How can a small protein hold on to a surface where acidic side chains sit right beside aromatic and sulfur-containing ones? Covering a nonpolar patch there risks taking water away from a neighboring charge. That was the problem posed by this site on a DUF4375 domain-containing protein from Hymenobacter. Every structure and outcome here came from computation, and none was measured.

The target sequence was: MTTCDLLTTYERTGQLNEQALAVLTDEEDESEAGLRLYHCYRQRPNITFARALLTTLSARYVQAYTQGGGATTEGLRLAGYLIALHGDVRDALLLWRTKQLSFDTACEFDIQLVAFAGIEQTLDYLQSVPDPDAAAAVDYLQRCQAAGDFDELAAYFSPDNLPYWI

The starting design, a 75-residue minibinder, was: MEEFELSREERKRIAKIYRIVKALVRRGDEESLAEIRRSLGREDRFALEFLVEALEGNPNHERLVEVLRELLEEL

The predicted pose of the binder on its target:
Amino acid sequence: MTTCDLLTTYERTGQLNEQALAVLTDEEDESEAGLRLYHCYRQRPNITFARALLTTLSARYVQAYTQGGGATTEGLRLAGYLIALHGDVRDALLLWRTKQLSFDTACEFDIQLVAFAGIEQTLDYLQSVPDPDAAAAVDYLQRCQAAGDFDELAAYFSPDNLPYWI
Amino acid sequence: MEEFELSREERKRIAKIYRIVKALVRRGDEESLAEIRRSLGREDRFALEFLVEALEGNPNHERLVEVLRELLEEL
């Protein structure tokens, strides 16, 4: 069983395979499970799958984190990256909320993932959303922009410069 | 100290140190320990202090805070 089965099973059944999810989130897994899913995803992109994956992993993350378990952010970052590849700025708030799940996600879930559609488009979109979380995201993103965090945003998403955590 | 009062370079350094030390806590071997010590200098005091303050009192990170304090004392 590989993490590619997450995608294929979801497409067939509308459900995420629990065993493949466990492999993806296993801290001691040496099989490059995230990288395998990424490569399969590039062949068969599916935004509905990527959003379902993020939502499911977020719920499991919060549960594990509050219980003091060994919760890792790798799956969250991967799912966010897959969503970001589609360039739909309407997902920016979802990715901001993922970054806010914990101190760990605040540090490890890169702000570049939230601004994937481009910083100006992202700010324009979030300013149009009547939501306190969107307002907080705008404030934070503006500070990050002033600090130069988005100067090489295109390079961040280049397939030739894949994040080390995939 | 609030994250937003930090420069871009300071925030990147904090994130890097956090990731390295978190990996140390998870693995706990001599090679990881030696690598971290070689990569830290006096200029990293601010980052270690920031992380200790941000994480202290969090039951999920008790061991991580202990390691951060030890590294801070060795600077």
């Amino acid at each position: 069983m590989t993490t590619c089965d997450l995608l294929t099973t979801y497409e067939r059944t509308g459900q995420l395979n629990e065993q493949a999810l466990a492999v993806l989130t296993d801290e001691e897994d040496e099989s490059e499970a995230g990288l395998r899913l990424y490569h399969c995803y590039r062949q068969r992109p599916n935004i509905t799958f990527a959003r379902a994956l993020l939502t499911t992993l977020s719920a499991r993350y919060v549960q594990a984190y509050t219980q003091g378990g060994g919760a890792t952010t790798e799956g969250l970052r991967l799912a966010g990256y897959l969503i970001a590849l589609h360039g739909d700025v309407r997902d920016a708030l979802l990715l901001w909320r993922t970054k806010q799940l914990s101190f760990d996600t605040a540090c490890e879930f890169d702000i570049q993932l939230v601004a994937f559609a481009g910083i100006e488009q992202t700010l324009d979109y979030l300013q149009s959303v009547p939501d306190p979380d969107a307002a907080a995201a705008v404030d934070y993103l503006q500070r990050c922009q002033a600090a130069g965090d988005f100067d090489e945003l295109a390079a961040y998403f280049s397939p030739d410069n894949l994040p080390y955590w995939i | 100290m609030e994250e937003f009062e930090l420069s871009r370079e300071e925030r990147k350094r904090i994130a890097k140190i956090y990731r390295i030390v978190k990996a140390l806590v998870r693995r706990g071997d001599e090679e990881s320990l030696a690598e971290i010590r070689r990569s830290l200098g006096r200029e990293d005091r601010f980052a270690l202090e920031f992380l200790v303050e941000a994480l202290e009192g969090n039951p999920n990170h008790e061991r991580l805070v202990e390691v951060l304090r030890e590294l801070l004392e060795e600077l």

We began in the binder's first helix, with tyrosine 18 to methionine. Tyr18 had no contacts to assign, since the starting design lacked a reliable pose. The mutant ranked far better and became the current lead. Met18 lay against the target's Phe103, Asp104, Cys107 and Glu108, where a slender, flexible chain probably fitted more easily than a rigid ring.

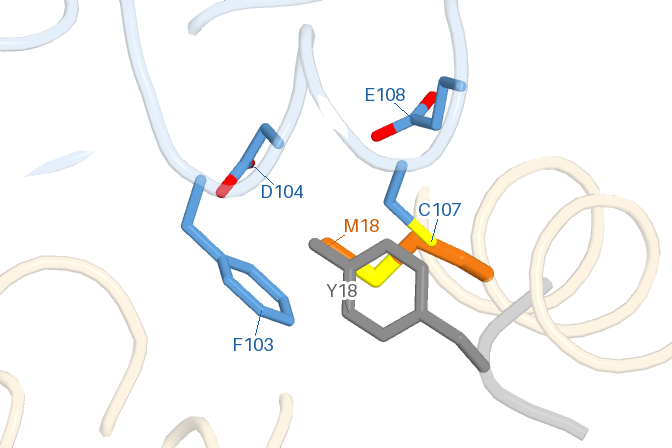
Tyrosine 18 to methionine beside Phe103, Asp104, Cys107 and Glu108, with the old side chain gray, the new one orange and target residues blue. Only one of the repeated predictions is pictured each time, with dashes for its possible hydrogen bonds; the text counts only contacts that most of the models share.

The next step paired phenylalanine 4 to valine with arginine 19 to isoleucine. Phe4, in a loop, had rested on the target's Tyr140, Arg143 and Cys144. Arg19 had formed a salt bridge with Asp110, hydrogen-bonded to Tyr164 and the Glu108 backbone, and touched Trp165 and the like-charged Arg77. The calculation favored the pair, and both were kept. Val4 touched Arg143, while Ile19 nestled against the target's Arg77, Glu108, Tyr164 and Trp165. Elsewhere, binder Phe50 met target Phe103, and binder Asn58 and Asn60 hydrogen-bonded to target Tyr65. Relief of charge repulsion may have helped, though neither mutation was tested alone.

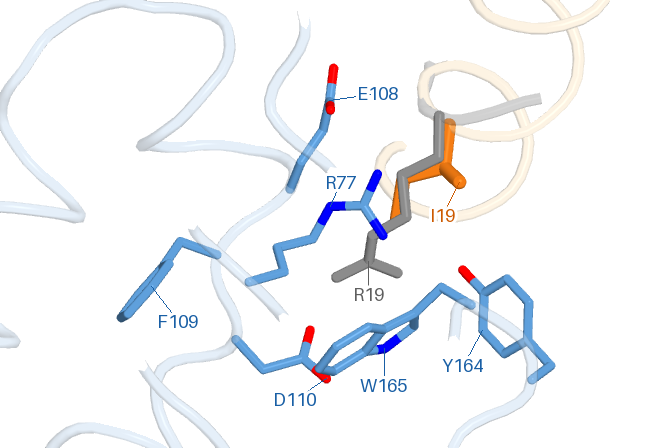
Arginine 19 to isoleucine, with the target's Arg77, Glu108, Asp110, Tyr164 and Trp165.

Then came lysine 16 to glutamate, at a first-helix position that leaned on the target's Tyr164. The ranking hardly moved, and the lead stayed. Glu16 leaned on the same ring, suggesting that this contact cared little about charge.

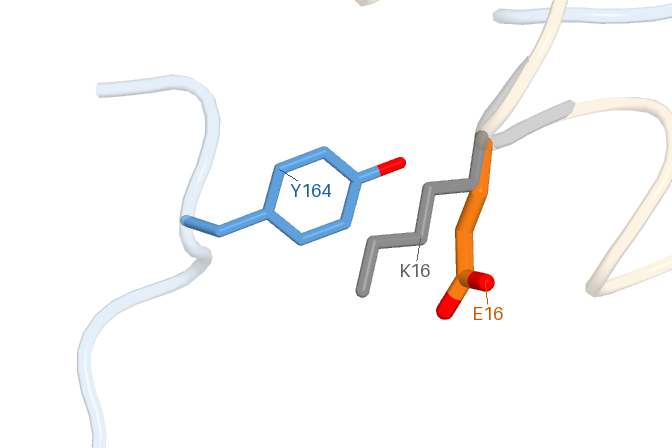
Lysine 16 to glutamate, next to the target's Tyr164.

Alanine 15 to lysine was combined with methionine 18 to proline. Ala15 had grazed the target's Cys107 and Tyr164, and Met18 in the current lead sat on Asp104 and Glu108. This variant ranked far worse and was dropped. It had no dependable pose. Proline could have disrupted the helix, or lysine could have crowded the space that alanine occupied.

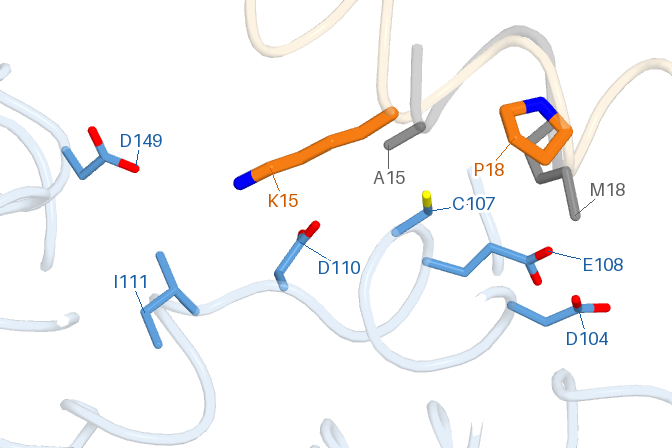
Methionine 18 to proline and alanine 15 to lysine, laid onto the earlier pose near the target's Asp104, Cys107, Glu108 and Asp110.

Arginine 11 to serine changed a first-helix residue that had formed a salt bridge with the target's Asp149. The calculation disfavored it, so Arg11 remained. Ser11 made no lasting contact, and binder Val4 also lost hold of target Arg143. The cost may have come from loosening this whole edge of the interface, beyond the salt bridge itself.

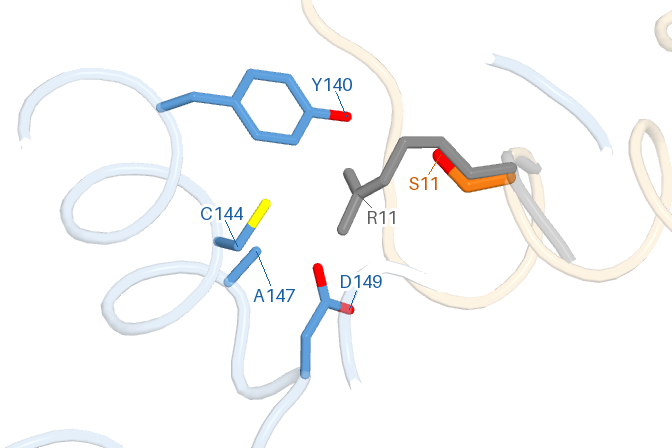
Arginine 11 to serine, with the target's Tyr140, Cys144, Ala147 and Asp149.

Another step joined methionine 18 to asparagine with leucine 55 to lysine. Met18 had covered the target's Asp104 and Glu108, and Leu55, in the third helix, had pressed against Phe103. The result ranked far worse and was set aside. Yet Asn18 hydrogen-bonded to both acids, and Lys55 formed a salt bridge with Asp104. These polar contacts apparently did not repay the lost nonpolar packing. Binder Arg8 also let go of target Gly148 and Asp149.

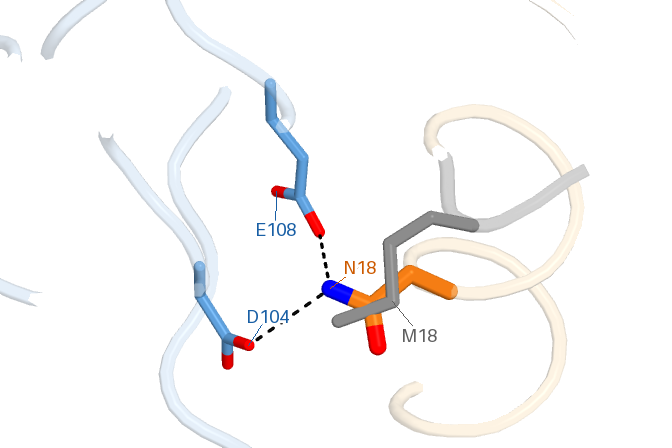
Methionine 18 to asparagine, beside the target's Asp104 and Glu108.

Glutamate 3 to leucine came with alanine 54 to glycine. Glu3, in the opening loop, had only brushed the target's Ala106 and Tyr140, while Ala54, in the third helix, rested on Phe103. This design ranked better and became the lead. Leu3 settled on the target's Ala106 and Cys107, and Gly54 scarcely reached Phe103. Binder Ile14 also met Cys107, and binder Lys22 gained a hydrogen bond to target Thr73. Added nonpolar cover was a plausible reason, although the credit belonged to the pair.

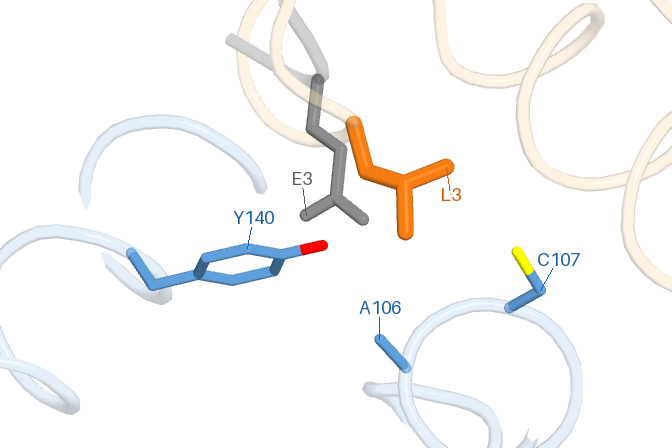
Glutamate 3 to leucine, with the target's Ala106, Cys107 and Tyr140.

Methionine 18 to arginine was then tried with glycine 54 to leucine. Met18 had still lain across the target's Asp104 and Glu108, with Gly54 just within reach of Phe103. The calculation strongly disfavored the combination, and the lead stood. No reliable pose emerged, despite the acids available to arginine. Either larger side chain might have been too bulky for its place.

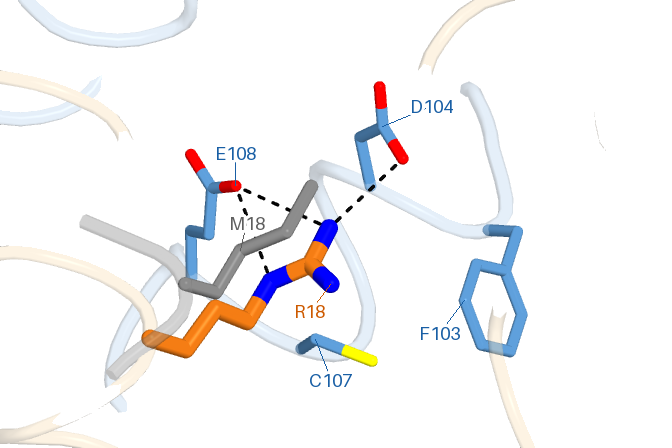
Methionine 18 to arginine, with the target's Phe103, Asp104, Cys107 and Glu108.

We moved to arginine 27 to lysine together with leucine 51 to lysine. Arg27, in the first helix, had skimmed the target's Asp29, and Leu51, in the third, had sat on Phe103. The variant ranked far worse and was discarded. Lys27 found no steady partner, while Lys51 formed salt bridges with the target's Asp104 and Glu108. Several contacts vanished elsewhere, including the hydrogen bond from binder Lys22 to target Thr73. Replacing nonpolar cover on Phe103 with a charge seemed the likelier cause.

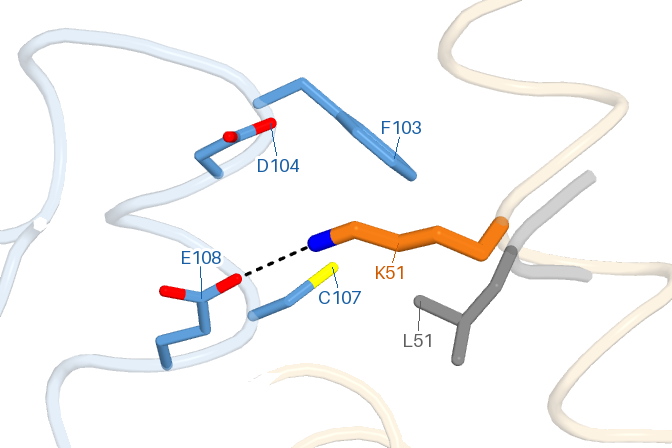
Leucine 51 to lysine, near the target's Phe103, Asp104, Cys107 and Glu108.

Arginine 11 to asparagine revisited the partner of the target's Asp149. It ranked about level with the current lead, which was retained. Like serine, asparagine made no stable contact, but this time binder Glu5 gained a salt bridge to target Arg143. That may have compensated, though the lead had also changed since the serine step. The bridge to Asp149 thus looked dispensable in some settings.

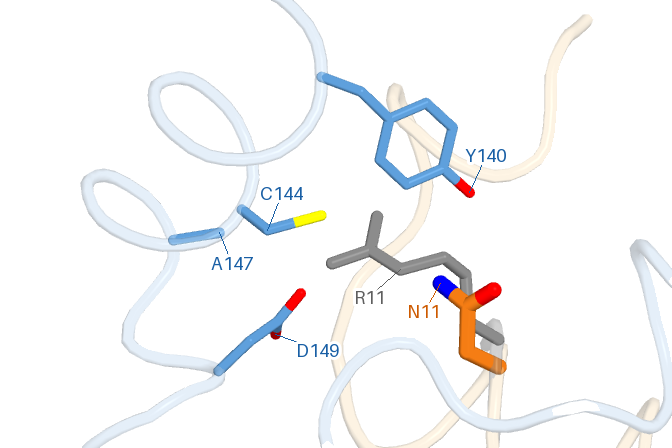
Arginine 11 to asparagine, with the target's Tyr140, Cys144, Ala147 and Asp149.

Isoleucine 19 to valine was paired with arginine 27 to lysine. Ile19 had touched the target's Arg77, Glu108, Tyr164 and Trp165, and Arg27 had lightly met Asp29. The calculation had no clear preference, so neither was adopted. Val19 lost Trp165 but kept the rest, and Lys27 lay against Asp29. A smaller branched side chain seemed adequate, and the tolerance of Lys27 pointed further toward Lys51 as the earlier problem.

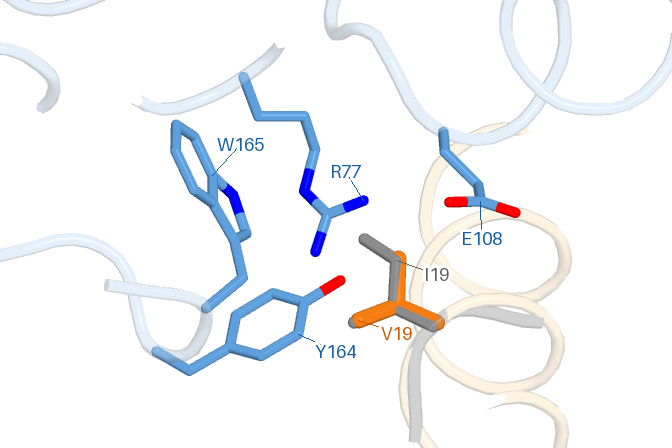
Isoleucine 19 to valine, among the target's Arg77, Glu108, Tyr164 and Trp165.

Next was arginine 8 to alanine, in the first helix. Arg8 had hydrogen-bonded to the backbone of the target's Gly148 and rested against it and Asp149. The ranking was essentially unchanged, as was the lead. Ala8 still touched Asp149, and the lost hydrogen bond apparently mattered little.

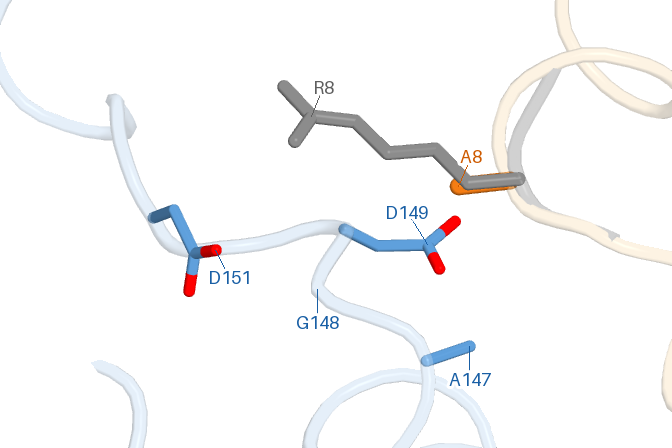
Arginine 8 to alanine, beside the target's Gly148 and Asp149.

Arginine 8 to glutamate reversed the charge next to the target's Gly148 and Asp149. This ranked about the same and was not kept. Glu8 lay against the like-charged Asp149, and binder Lys22 lost its bond to target Thr73. The contacts did not explain why this cost so little.

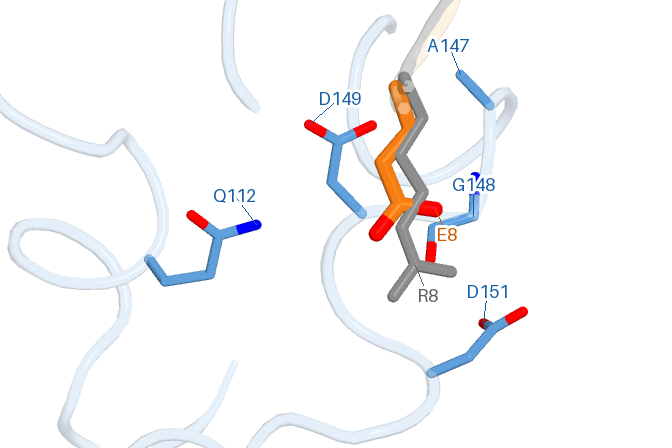
Arginine 8 to glutamate, with the target's Gln112, Gly148 and Asp149.

Arginine 8 to serine came with lysine 22 to leucine. Arg8 had held the target's Gly148 and Asp149, while Lys22, farther along the helix, had hydrogen-bonded to Thr73 and formed salt bridges with Asp104 and Glu108. The pair was neither favored nor disfavored, leaving the lead in place. Ser8 hydrogen-bonded to Asp149, Leu22 only grazed Glu108, and binder Arg26 gained a hydrogen bond to the backbone of target Ala71. Perhaps the lysine's bridges had barely repaid the cost of shedding water, or the new bonds made up for them.

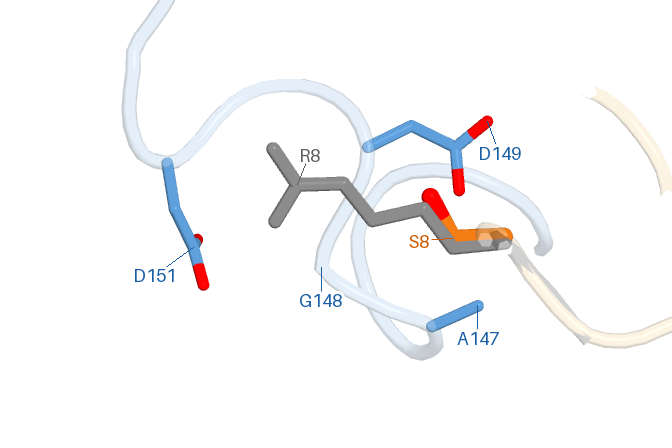
Arginine 8 to serine, beside the target's Gly148 and Asp149.

Arginine 8 to tyrosine offered a ring where arginine had met the target's Gly148 and Asp149. The ranking again held level, and Arg8 stayed. Tyr8 rested on Asp149 and hydrogen-bonded to the target's Gln112. Such broad tolerance suggested a position on the rim of the interface.

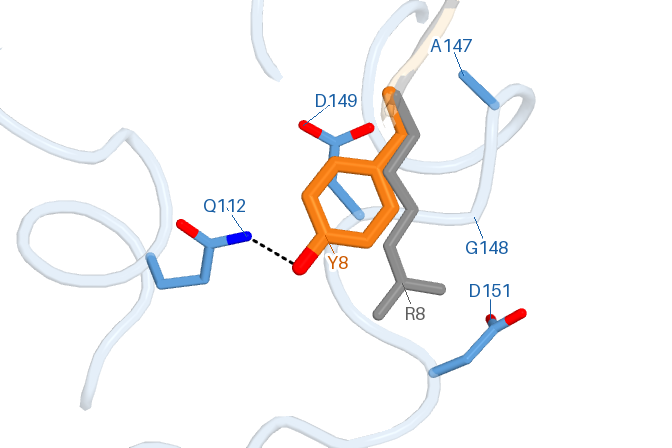
Arginine 8 to tyrosine, with the target's Gln112, Gly148 and Asp149.

The best design overall therefore carried Leu3, Val4, Met18, Ile19 and Gly54. It ranked far better than the start and had a confidently predicted interface.

Its sequence was: MELVELSREERKRIAKIMIIVKALVRRGDEESLAEIRRSLGREDRFALEFLVEGLEGNPNHERLVEVLRELLEEL

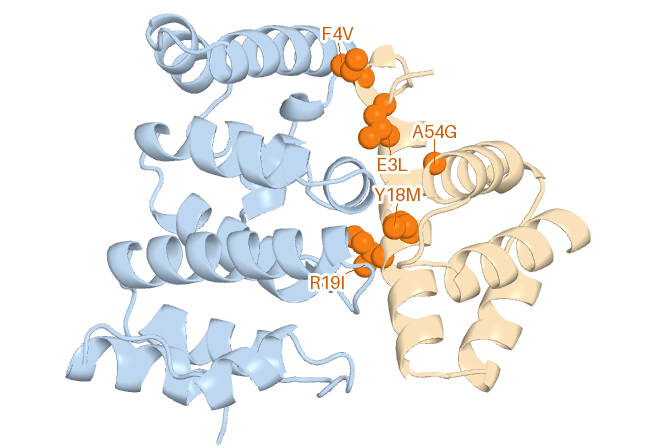
The final complex, with the target pale blue, the binder pale orange and the side chains that differ from the start as orange spheres.

So what did this target want? The predictions favored nonpolar packing, even beside its acids. The clearest case was flexible methionine at binder position 18, over target Asp104 and Glu108. The favored design also put binder Phe50, Leu51 and Leu55 on target Phe103, binder Leu3 and Ile14 on target Cys107, and a branched nonpolar residue at position 19 against target Arg77 and Tyr164. Binder positions 15 and 54 stayed small.

Polar contacts surrounded this core, including binder Asn58 and Asn60 with target Tyr65, and binder Arg26 with target Glu74, though these were never varied. Binder positions 8, 16, 22 and 27 tolerated change, while replacing Arg11 gave mixed results.

The predictions argued against tyrosine at binder position 18 and, in paired mutations, against proline, asparagine or arginine there, lysine at 15, 51 or 55, and leucine at 54. Above all, they disfavored giving up nonpolar cover on Phe103 for salt bridges to the acids next door.